The target is a DUF559 domain-containing protein from Desertihabitans brevis.

Target sequence: METELRLQLLAWGFPEPRVNIWVHDDRGRFLARCDLVWEEFGVVAEYEGDHHRTDPVQWDEDISRADRLSDEHWSVVRVTVRQLRTQPAALRARFVRALTRGGWRP

Starting nanobody, numbered sequentially along its chain: QVQLVESGGGLVQAGGSLRLSCAASGFTTDDLIFRWYRQAPGKEREWVAAINWLGGTTYYADSVKGRFTISRDNAKNTVYLQMNSLKPEDTAVYYCNVRALPSRHTIIVYWGQGTQVTVSA

Modelled complex:
């Protein structure tokens, strides 16, 4: 699923992100494992599978991870299968907004 | 030991200029993204500018584009933020931030202590 999102982002002309990135702070604290990262622009894309919405423990961990990334001033774009397949124009606009806020220029 | 030391902050009148420095030491990789952030009283910290250390490619927030210039000096391991045409809304603590990529799948985030910039009307 992350591969489908990455290929779509490249097809839309966005820069190539790094994949499967482990982010730490300078004190050694693990902050997050991120699906897609544009480190120059401070943007993270997270692909959310359907089970995340029905698993309370995973949902709580997803919220905590988002808070840690936000505390380090990453912009997080959360993506579902539904958004990718049924709302592609709106999803593209969210990435344009996040990346341009981080300094990307198309 | 990685260290980031900001300097160059101060009080300046509107329309004036300041140059901030971020001196870096202790990194074991050159795959680094230097970023400047700022935080005004009562506001969230916001991104200002970035430079890719290896390639020297620069990026700017819309609010500072054309007024601020980020640059590097490889010999001094230092990144600069030249701030021109300063406005009162530029008043903030300015932070140096580094995103180091020591391997293909790892990012380590470093922050400096911050330097105060105050722009009077």
């Amino acid at each position: 699923m992350e591969t489908e999102l990455r290929l779509q982002l490249l097809a839309w002309g966005f820069p190539e992100p790094r994949v499967n990135i482990w982010v730490h702070d300078d004190r050694g604290r693990f902050l997050a494992r991120c699906d897609l990262v544009w480190e120059e622009f401070g943007v993270v894309a997270e692909y959310e599978g359907d089970h995340h919405r029905t698993d309370p423990v995973q949902w709580d961990e997803d919220i905590s991870r988002a808070d840690r990334l936000s505390d380090e001033h990453w912009s997080v774009v959360r993506v579902t299968v539904r958004q990718l397949r049924t709302q592609p124009a709106a999803l593209r606009a969210r990435f344009v907004r996040a990346l341009t806020r981080g300094g990307w220029r198309p | 030991q990685v260290q980031l030391v900001e300097s160059g902050g101060g009080l300046v009148q509107a329309g004036g200029s300041l140059r901030l420095s971020c001196a870096a030491s202790g990194f074991t990789t050159d795959d680094l993204i230097f970023r400047w952030y700022r935080q005004a009283p009562g506001k969230e910290r916001e991104w200002v500018a970035a430079i890719n250390w290896l390639g020297g490619t620069t990026y700017y927030a819309d609010s500072v584009k054309g007024r601020f210039t980020i640059s590097r000096d490889n010999a001094k391991n230092t990144v600069y933020l030249q701030m021109n045409s300063l406005k009162p809304e530029d008043t903030a603590v300015y932070y140096c931030n580094v995103r180091a990529l020591p391997s293909r799948h790892t990012i380590i985030v470093y922050w400096g202590q911050g330097t105060q910039v105050t722009v009077s009307a």

All structures and binding effects here are computed predictions, with no experimental measurements behind them.

## Round 1: Gly55→Ser

Gly55, in the binder's CDR2, has no stable contact with the target. With serine there, the design scores above the starting nanobody and becomes the current lead. Ser55 makes no stable contact either, although binder Arg99 gains a hydrogen bond to the backbone of target His73. Any benefit is probably indirect, perhaps from a less flexible loop.

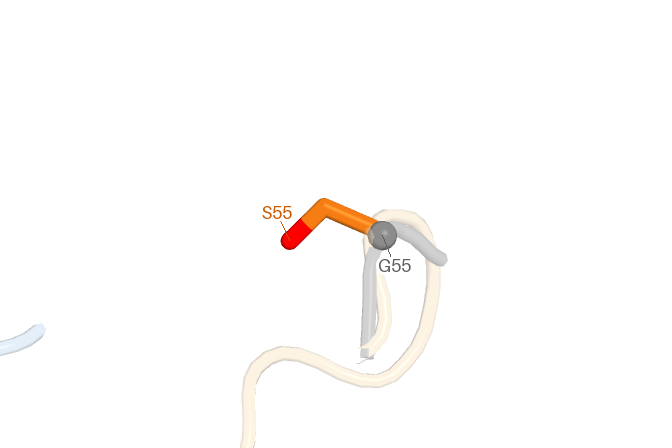
Gly55→Ser, with the old residue gray and the new one orange; target residues, blue in these close-ups, are too distant to appear. Each close-up shows one of several predicted models, with close polar atoms joined by dashes; a bond that most other predictions lack is treated as absent in the text.

## Round 2: Ile108→Thr

Ile108 in CDR3 rests against target His24. The modelled interface deteriorates sharply, and the substitution is dropped. The variant has no reliable docked arrangement. Threonine keeps isoleucine's branching near the backbone but adds a hydroxyl, which may suit this position poorly.

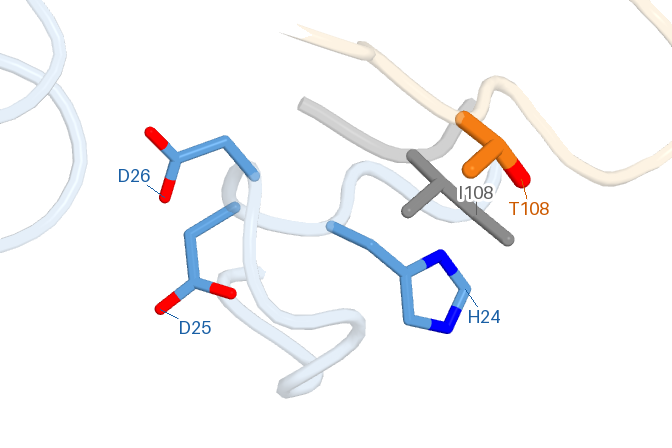
Ile108→Thr beside target His24, Asp25 and Asp26.

## Round 3: Tyr59→Arg

In the current lead, CDR2 residue Tyr59 hydrogen-bonds to target Glu40 and lies against Glu40, Phe41 and Gly103. The arginine variant scores below the lead and is not kept. Arg59 still touches Phe41 and Gly103 but loses Glu40, despite their opposite charges. The long, flexible side chain apparently finds no salt bridge to repay the cost of accommodating it.

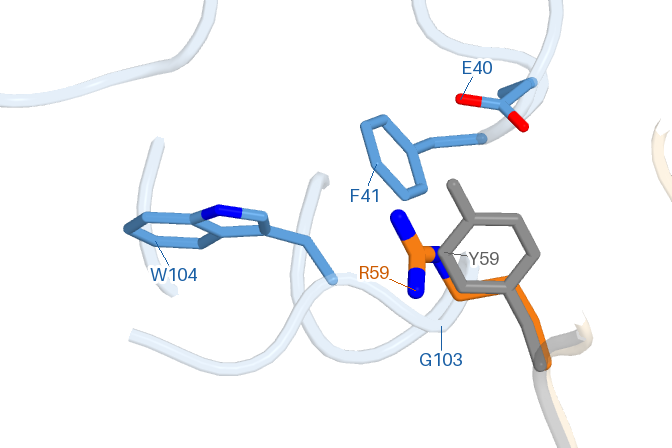
Tyr59→Arg with target Glu40, Phe41, Gly103 and Trp104.

## Round 4: Arg35→Gln

Arg35, in the binder's CDR1, donates a hydrogen bond to the backbone of target Glu40. Glutamine scores far below the current lead, so arginine stays. The variant cannot be placed on the target with confidence. Glutamine can also donate hydrogen bonds, but probably lacks the reach and positive charge that suit this acidic patch.

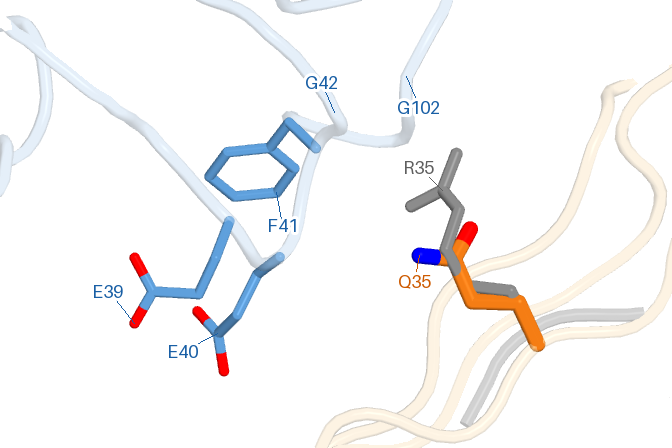
Arg35→Gln, overlaid on the lead's pose, near target Glu39, Glu40, Phe41 and Gly102.

## Round 5: Tyr59→Thr, Arg99→Asp, Tyr110→Val

Binder Tyr59 contacts target Glu40, Phe41 and Gly103. In CDR3, Arg99 hydrogen-bonds to the backbone of target Glu72 and His73 and leans on Trp74, while Tyr110 touches target Asp26. Together the substitutions make the modelled interface deteriorate severely, and none is retained. No dependable pose emerges. Asp99 could be repelled by target Glu39 and Glu72, but its effect cannot be separated from the loss of the tyrosines.

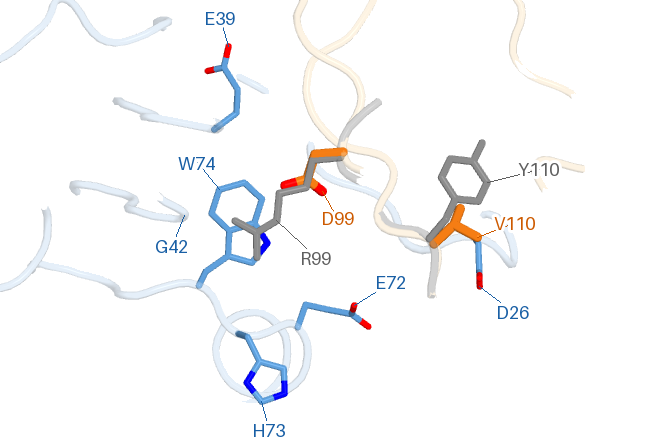
Arg99→Asp and Tyr110→Val, overlaid on the lead's pose, with target Asp26, Glu39, Glu72, His73 and Trp74.

## Round 6: Ile33→Asp

Ile33 in CDR1 sits against target Glu39 and Glu40. The aspartate variant scores below the current lead and is set aside. Asp33 still touches Glu40 but brings a negative charge close to Glu39, and binder Asn52 loses its hydrogen bond to Glu40. Charge repulsion is the likely cause.

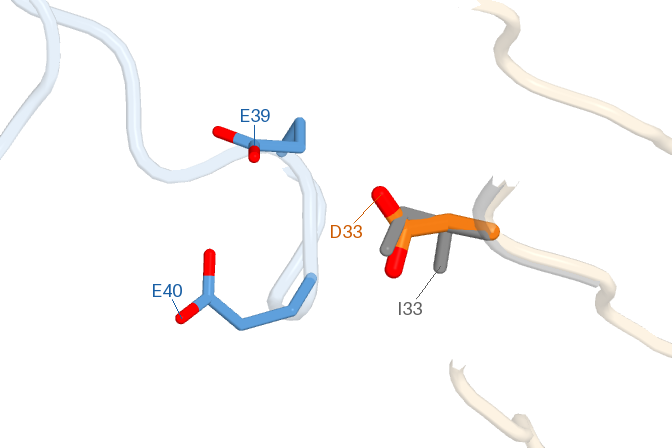
Ile33→Asp next to target Glu39 and Glu40.

## Round 7: Val109→Tyr

Val109 in CDR3 forms backbone-to-backbone hydrogen bonds with target His24 and Asp26. With tyrosine, the modelled interface deteriorates greatly, and the current lead stands. The binder's position becomes uncertain. Although the bonds belong to the main chain, a large ring may crowd the target and prevent the backbones from pairing.

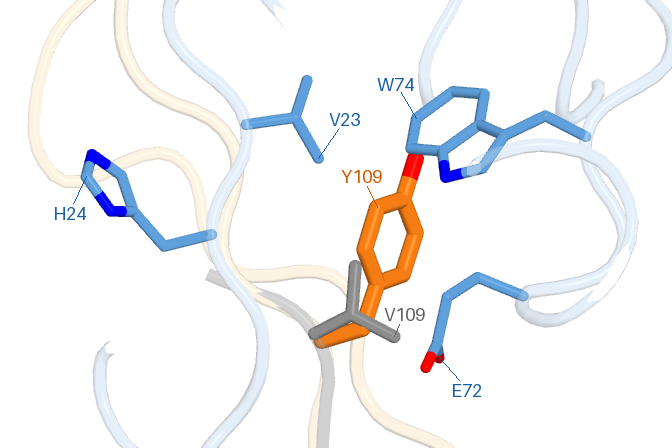
Val109→Tyr, overlaid on the lead's pose, with target Val23, His24, Glu72 and Trp74.

## Round 8: Arg99→Asn, Ile108→Val, Val109→Ser

All three positions are in CDR3: Arg99 contacts target Glu72, His73 and Trp74, Ile108 touches His24, and Val109 pairs with the target backbone. The combination scores far below the current lead and is discarded. It yields no trustworthy pose. Serine favors an extended strand less than valine does and may loosen the pairing, but no single substitution can be blamed.

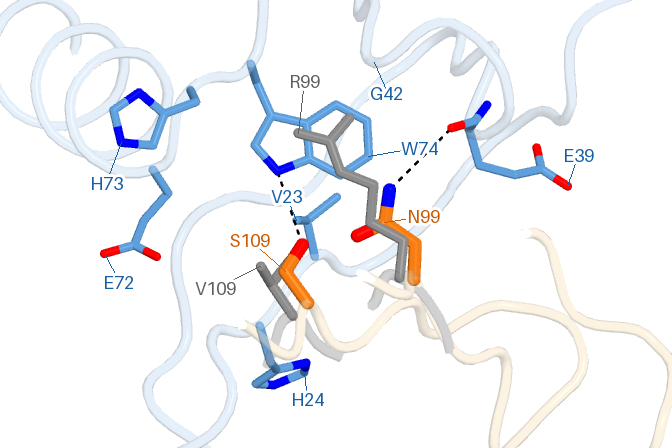
Val109→Ser and Arg99→Asn among target Val23, His24, Glu39, Glu72, His73 and Trp74.

## Round 9: Ile107→Glu

Ile107 in CDR3 nestles against target Ile21, Val23 and Trp74, while its backbone hydrogen-bonds to that of Trp22 and His24. The modelled interface deteriorates drastically with glutamate, so isoleucine remains. No convincing complex is predicted. The substitution probably forces a charge into a hydrophobic patch, with target Glu39 nearby to repel it.

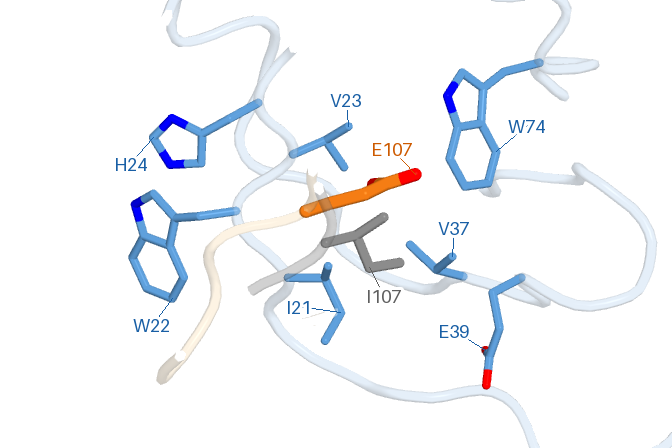
Ile107→Glu, overlaid on the lead's pose, with target Ile21, Trp22, Val23, His24, Val37, Glu39 and Trp74.

## Round 10: Ile33→Asp, Arg35→Glu, Ile108→Met

Binder Ile33 touches target Glu39 and Glu40, Arg35 bonds to the Glu40 backbone, and Ile108 meets His24. This variant scores far below the current lead, and all three substitutions are rejected. Its docking is unresolved. Asp33 is already unfavorable alone, and Glu35 plausibly adds repulsion at the same acidic patch. The part played by Met108 is unknown.

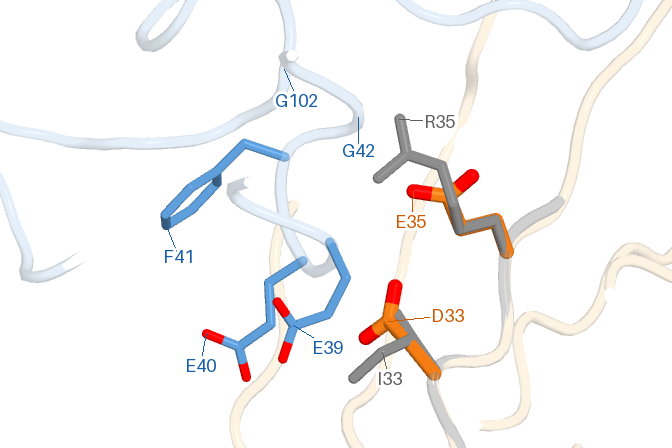
Ile33→Asp and Arg35→Glu, overlaid on the lead's pose, near target Glu39, Glu40, Phe41 and Gly102.

## Round 11: Val109→Asn

Binder Val109, whose backbone pairs with target His24 and Asp26, now takes a compact polar side chain. The modelled interface deteriorates steeply, and valine is kept. Again no reliable pose is found. Bulk alone cannot explain both this and the tyrosine result, which suggests that valine's small, nonpolar, strand-favoring shape matters.

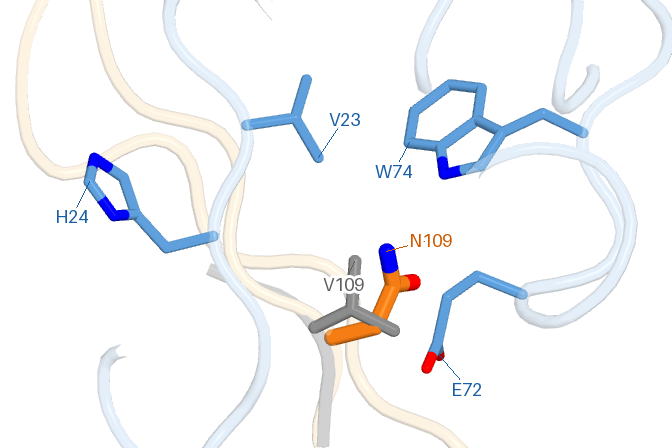
Val109→Asn, overlaid on the lead's pose, with target Val23, His24, Glu72 and Trp74.

## Round 12: Ile108→Leu

Binder Ile108, against target His24, is exchanged for its isomer. Leucine scores far below the current lead and is not adopted. Leu108 still touches His24, so the contacts do not explain the drop. Taken with the threonine result, it hints that the position prefers a side chain that is both nonpolar and branched at the beta carbon.

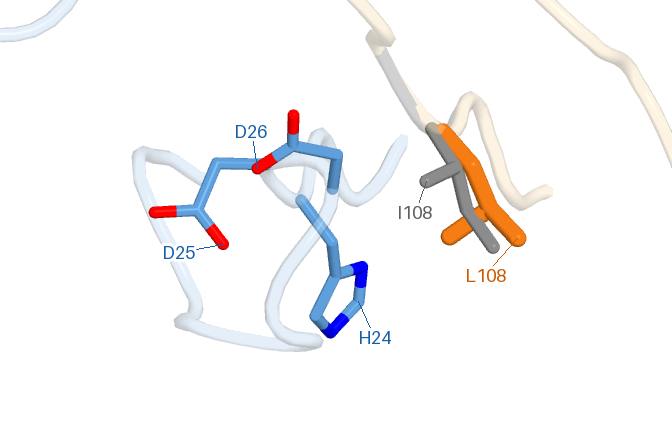
Ile108→Leu beside target His24, Asp25 and Asp26.

## Round 13: Pro102→Val, Ile107→Leu, Val109→Thr

In CDR3, Pro102 has no lasting target contact, Ile107 lies against target Ile21, Val23 and Trp74, and both Ile107 and Val109 pair with the target backbone. The modelled interface deteriorates heavily, leaving the current lead unchanged. The variant has no well-defined placement. The paired strand may be sensitive even to conservative changes, or the loop may need its proline; this round cannot distinguish them.

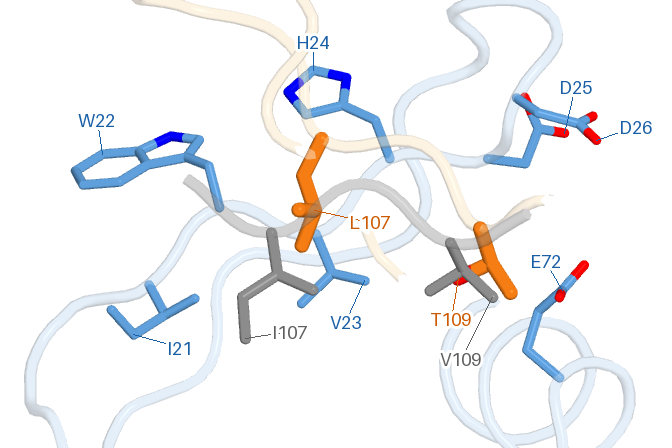
Ile107→Leu and Val109→Thr, overlaid on the lead's pose, along target Ile21 to Asp26 and near Glu72.

## Round 14: Leu101→Lys

Leu101 in CDR3 touches target Arg18 and Glu39. The lysine variant scores far below the current lead and goes no further. Its binding mode is uncertain. Lysine could in principle pair with Glu39, but repulsion from Arg18 and the loss of leucine's nonpolar packing may outweigh that.

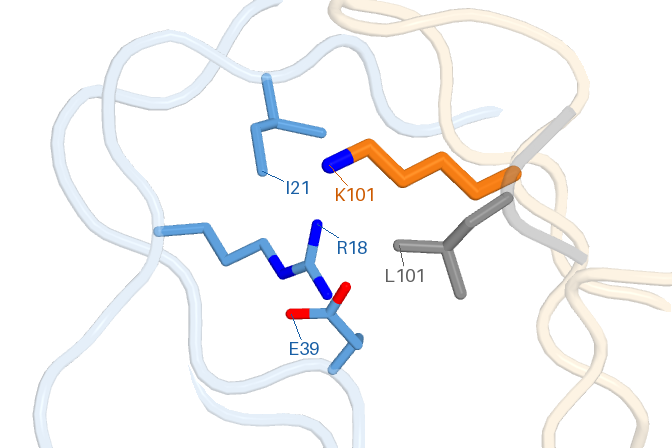
Leu101→Lys with target Arg18, Ile21 and Glu39.

## Round 15: Arg99→Pro

Binder Arg99 hydrogen-bonds to the backbone of target Glu72 and His73 and rests on Trp74. With proline, the modelled interface improves, and this design becomes the current lead.

Pro99 gives up those bonds and sits against target Glu39 and Trp74. Binder Arg35 gains contact with target Phe41 and a hydrogen bond to the Gly102 backbone, while binder Ile33 and Tyr37 lose touch with target Glu39 and His73, respectively. Arginine's bonds are evidently dispensable, and proline may help by stiffening the base of CDR3.

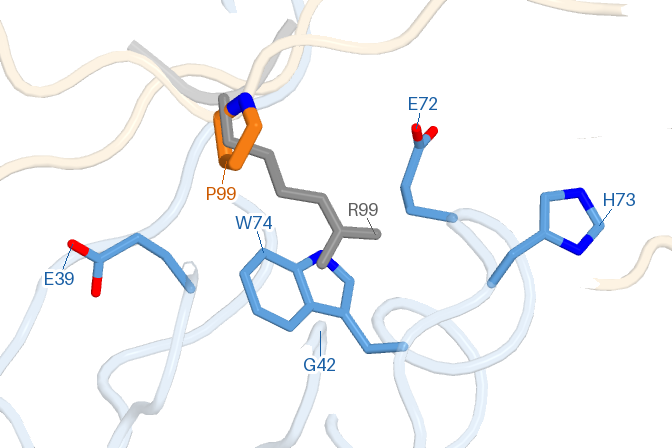
Arg99→Pro among target Glu39, Gly42, Glu72, His73 and Trp74.

## Round 16: Arg104→Ala

Arg104 in CDR3 only grazes target Ile21. The alanine variant scores about level with the current lead, which keeps arginine. Ala104 has the same marginal contact, so this side chain seems to contribute little to predicted binding.

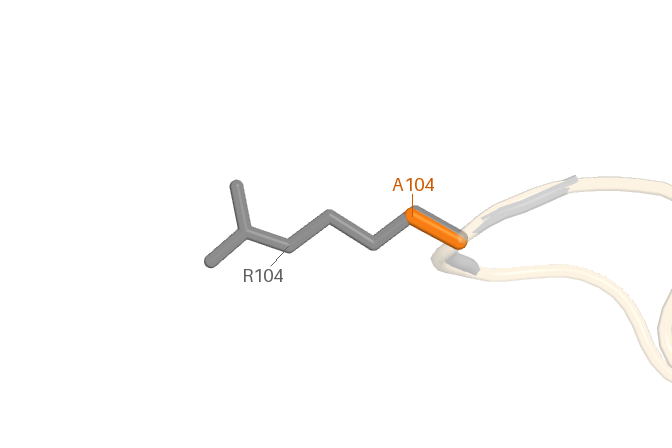
Arg104→Ala, with no target residue near enough to be drawn.

## Round 17: Arg35→Leu

Binder Arg35 now hydrogen-bonds to the backbone of target Glu40 and Gly102 and touches Phe41. Leucine makes the modelled interface deteriorate sharply and is dropped. No credible pose remains. Since both a polar and a nonpolar replacement fare badly, the site probably needs arginine's long, positively charged hydrogen-bond donor.

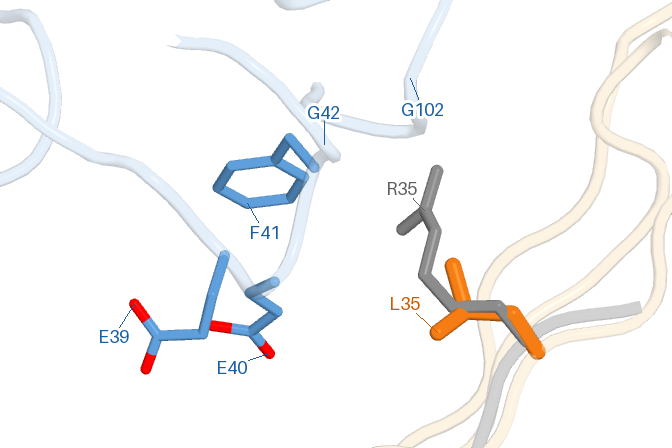
Arg35→Leu, overlaid on the lead's pose, near target Glu39, Glu40, Phe41 and Gly102.

## Round 18: Leu32→Pro, Tyr59→Ser, Ile108→Val

Leu32 in CDR1 has no stable target contact. Binder Tyr59 hydrogen-bonds to target Glu40 and also touches Phe41 and Gly103, and Ile108 now rests on target Asp26. The combination scores above the current lead, and all three substitutions are carried forward.

Pro32 stays clear of the target, Ser59 only brushes Gly103, and Val108 keeps the Asp26 contact. Binder Ile107 gains packing against target Val37 and Glu39. Binder Arg35 exchanges its contacts with target Phe41 and Gly102 for a hydrogen bond to the Glu39 backbone, and Pro99 leaves Trp74. The binder may be settling into a slightly different fit, but no substitution can be credited alone. Tyr59 is not essential in this setting, and Val108 fits the apparent preference for a nonpolar, beta-branched residue.

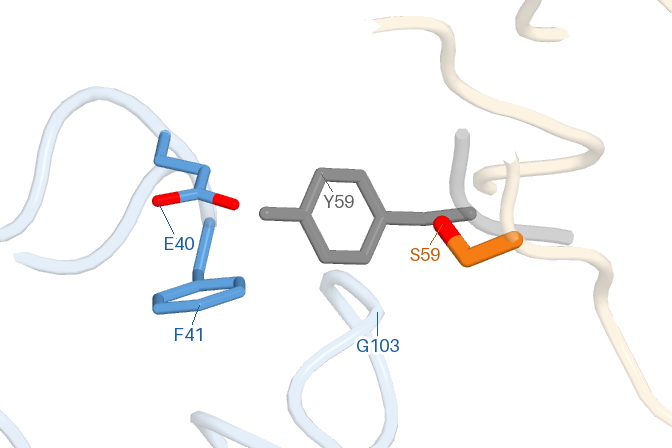
Tyr59→Ser with target Glu40, Phe41 and Gly103.

## The resulting design

The best design overall carries Leu32→Pro, Gly55→Ser, Tyr59→Ser, Arg99→Pro and Ile108→Val. It scores far above the starting nanobody, and its interface is predicted with confidence.

Its sequence: QVQLVESGGGLVQAGGSLRLSCAASGFTTDDPIFRWYRQAPGKEREWVAAINWLSGTTSYADSVKGRFTISRDNAKNTVYLQMNSLKPEDTAVYYCNVPALPSRHTIVVYWGQGTQVTVSA

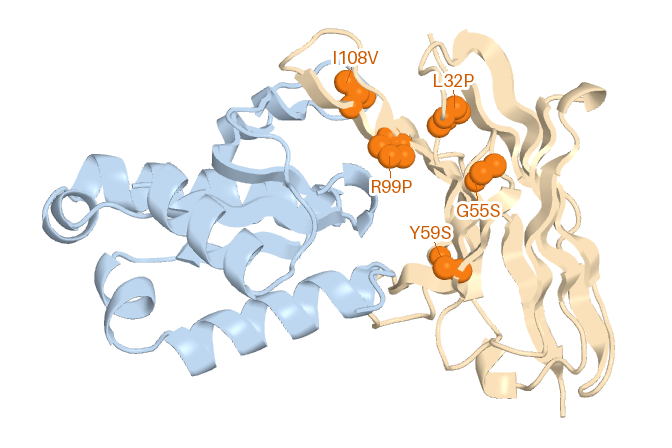
The whole complex, with the target pale blue, the binder pale orange and the side chains that differ from the start as orange spheres.

## What the target wants from a binder

The predictions favor a CDR3 that runs alongside the target strand at Trp22 to His24, with binder His105 and Ile107 pairing backbone to backbone. Ile107 also supplies a hydrophobic anchor against target Ile21, Val37 and Trp74. Its neighbors do best nonpolar and beta-branched: isoleucine or valine at 108, and valine at 109, which ends up against target Trp74.

At target Glu39 and Glu40, the predictions favor binder Arg35 bonding to the backbone, with nonpolar Ile33 and compact Pro99 alongside. Binder Leu101 suits target Arg18. Framework contacts, not varied here, extend the interface: binder Glu44 forms a salt bridge with target Arg101, Trp47 covers target Gly102 and Gly103, and Arg45 and Trp111 meet target His73. Binder position 104 tolerates alanine, and 59 can be small, at least in combination.

The changes to avoid, by these predictions, are negative charge at binder 33 or 107, any shorter neutral substitute like those tried for Arg35, arginine at 59, lysine at 101, threonine or leucine at 108, and bulky or polar side chains at 109.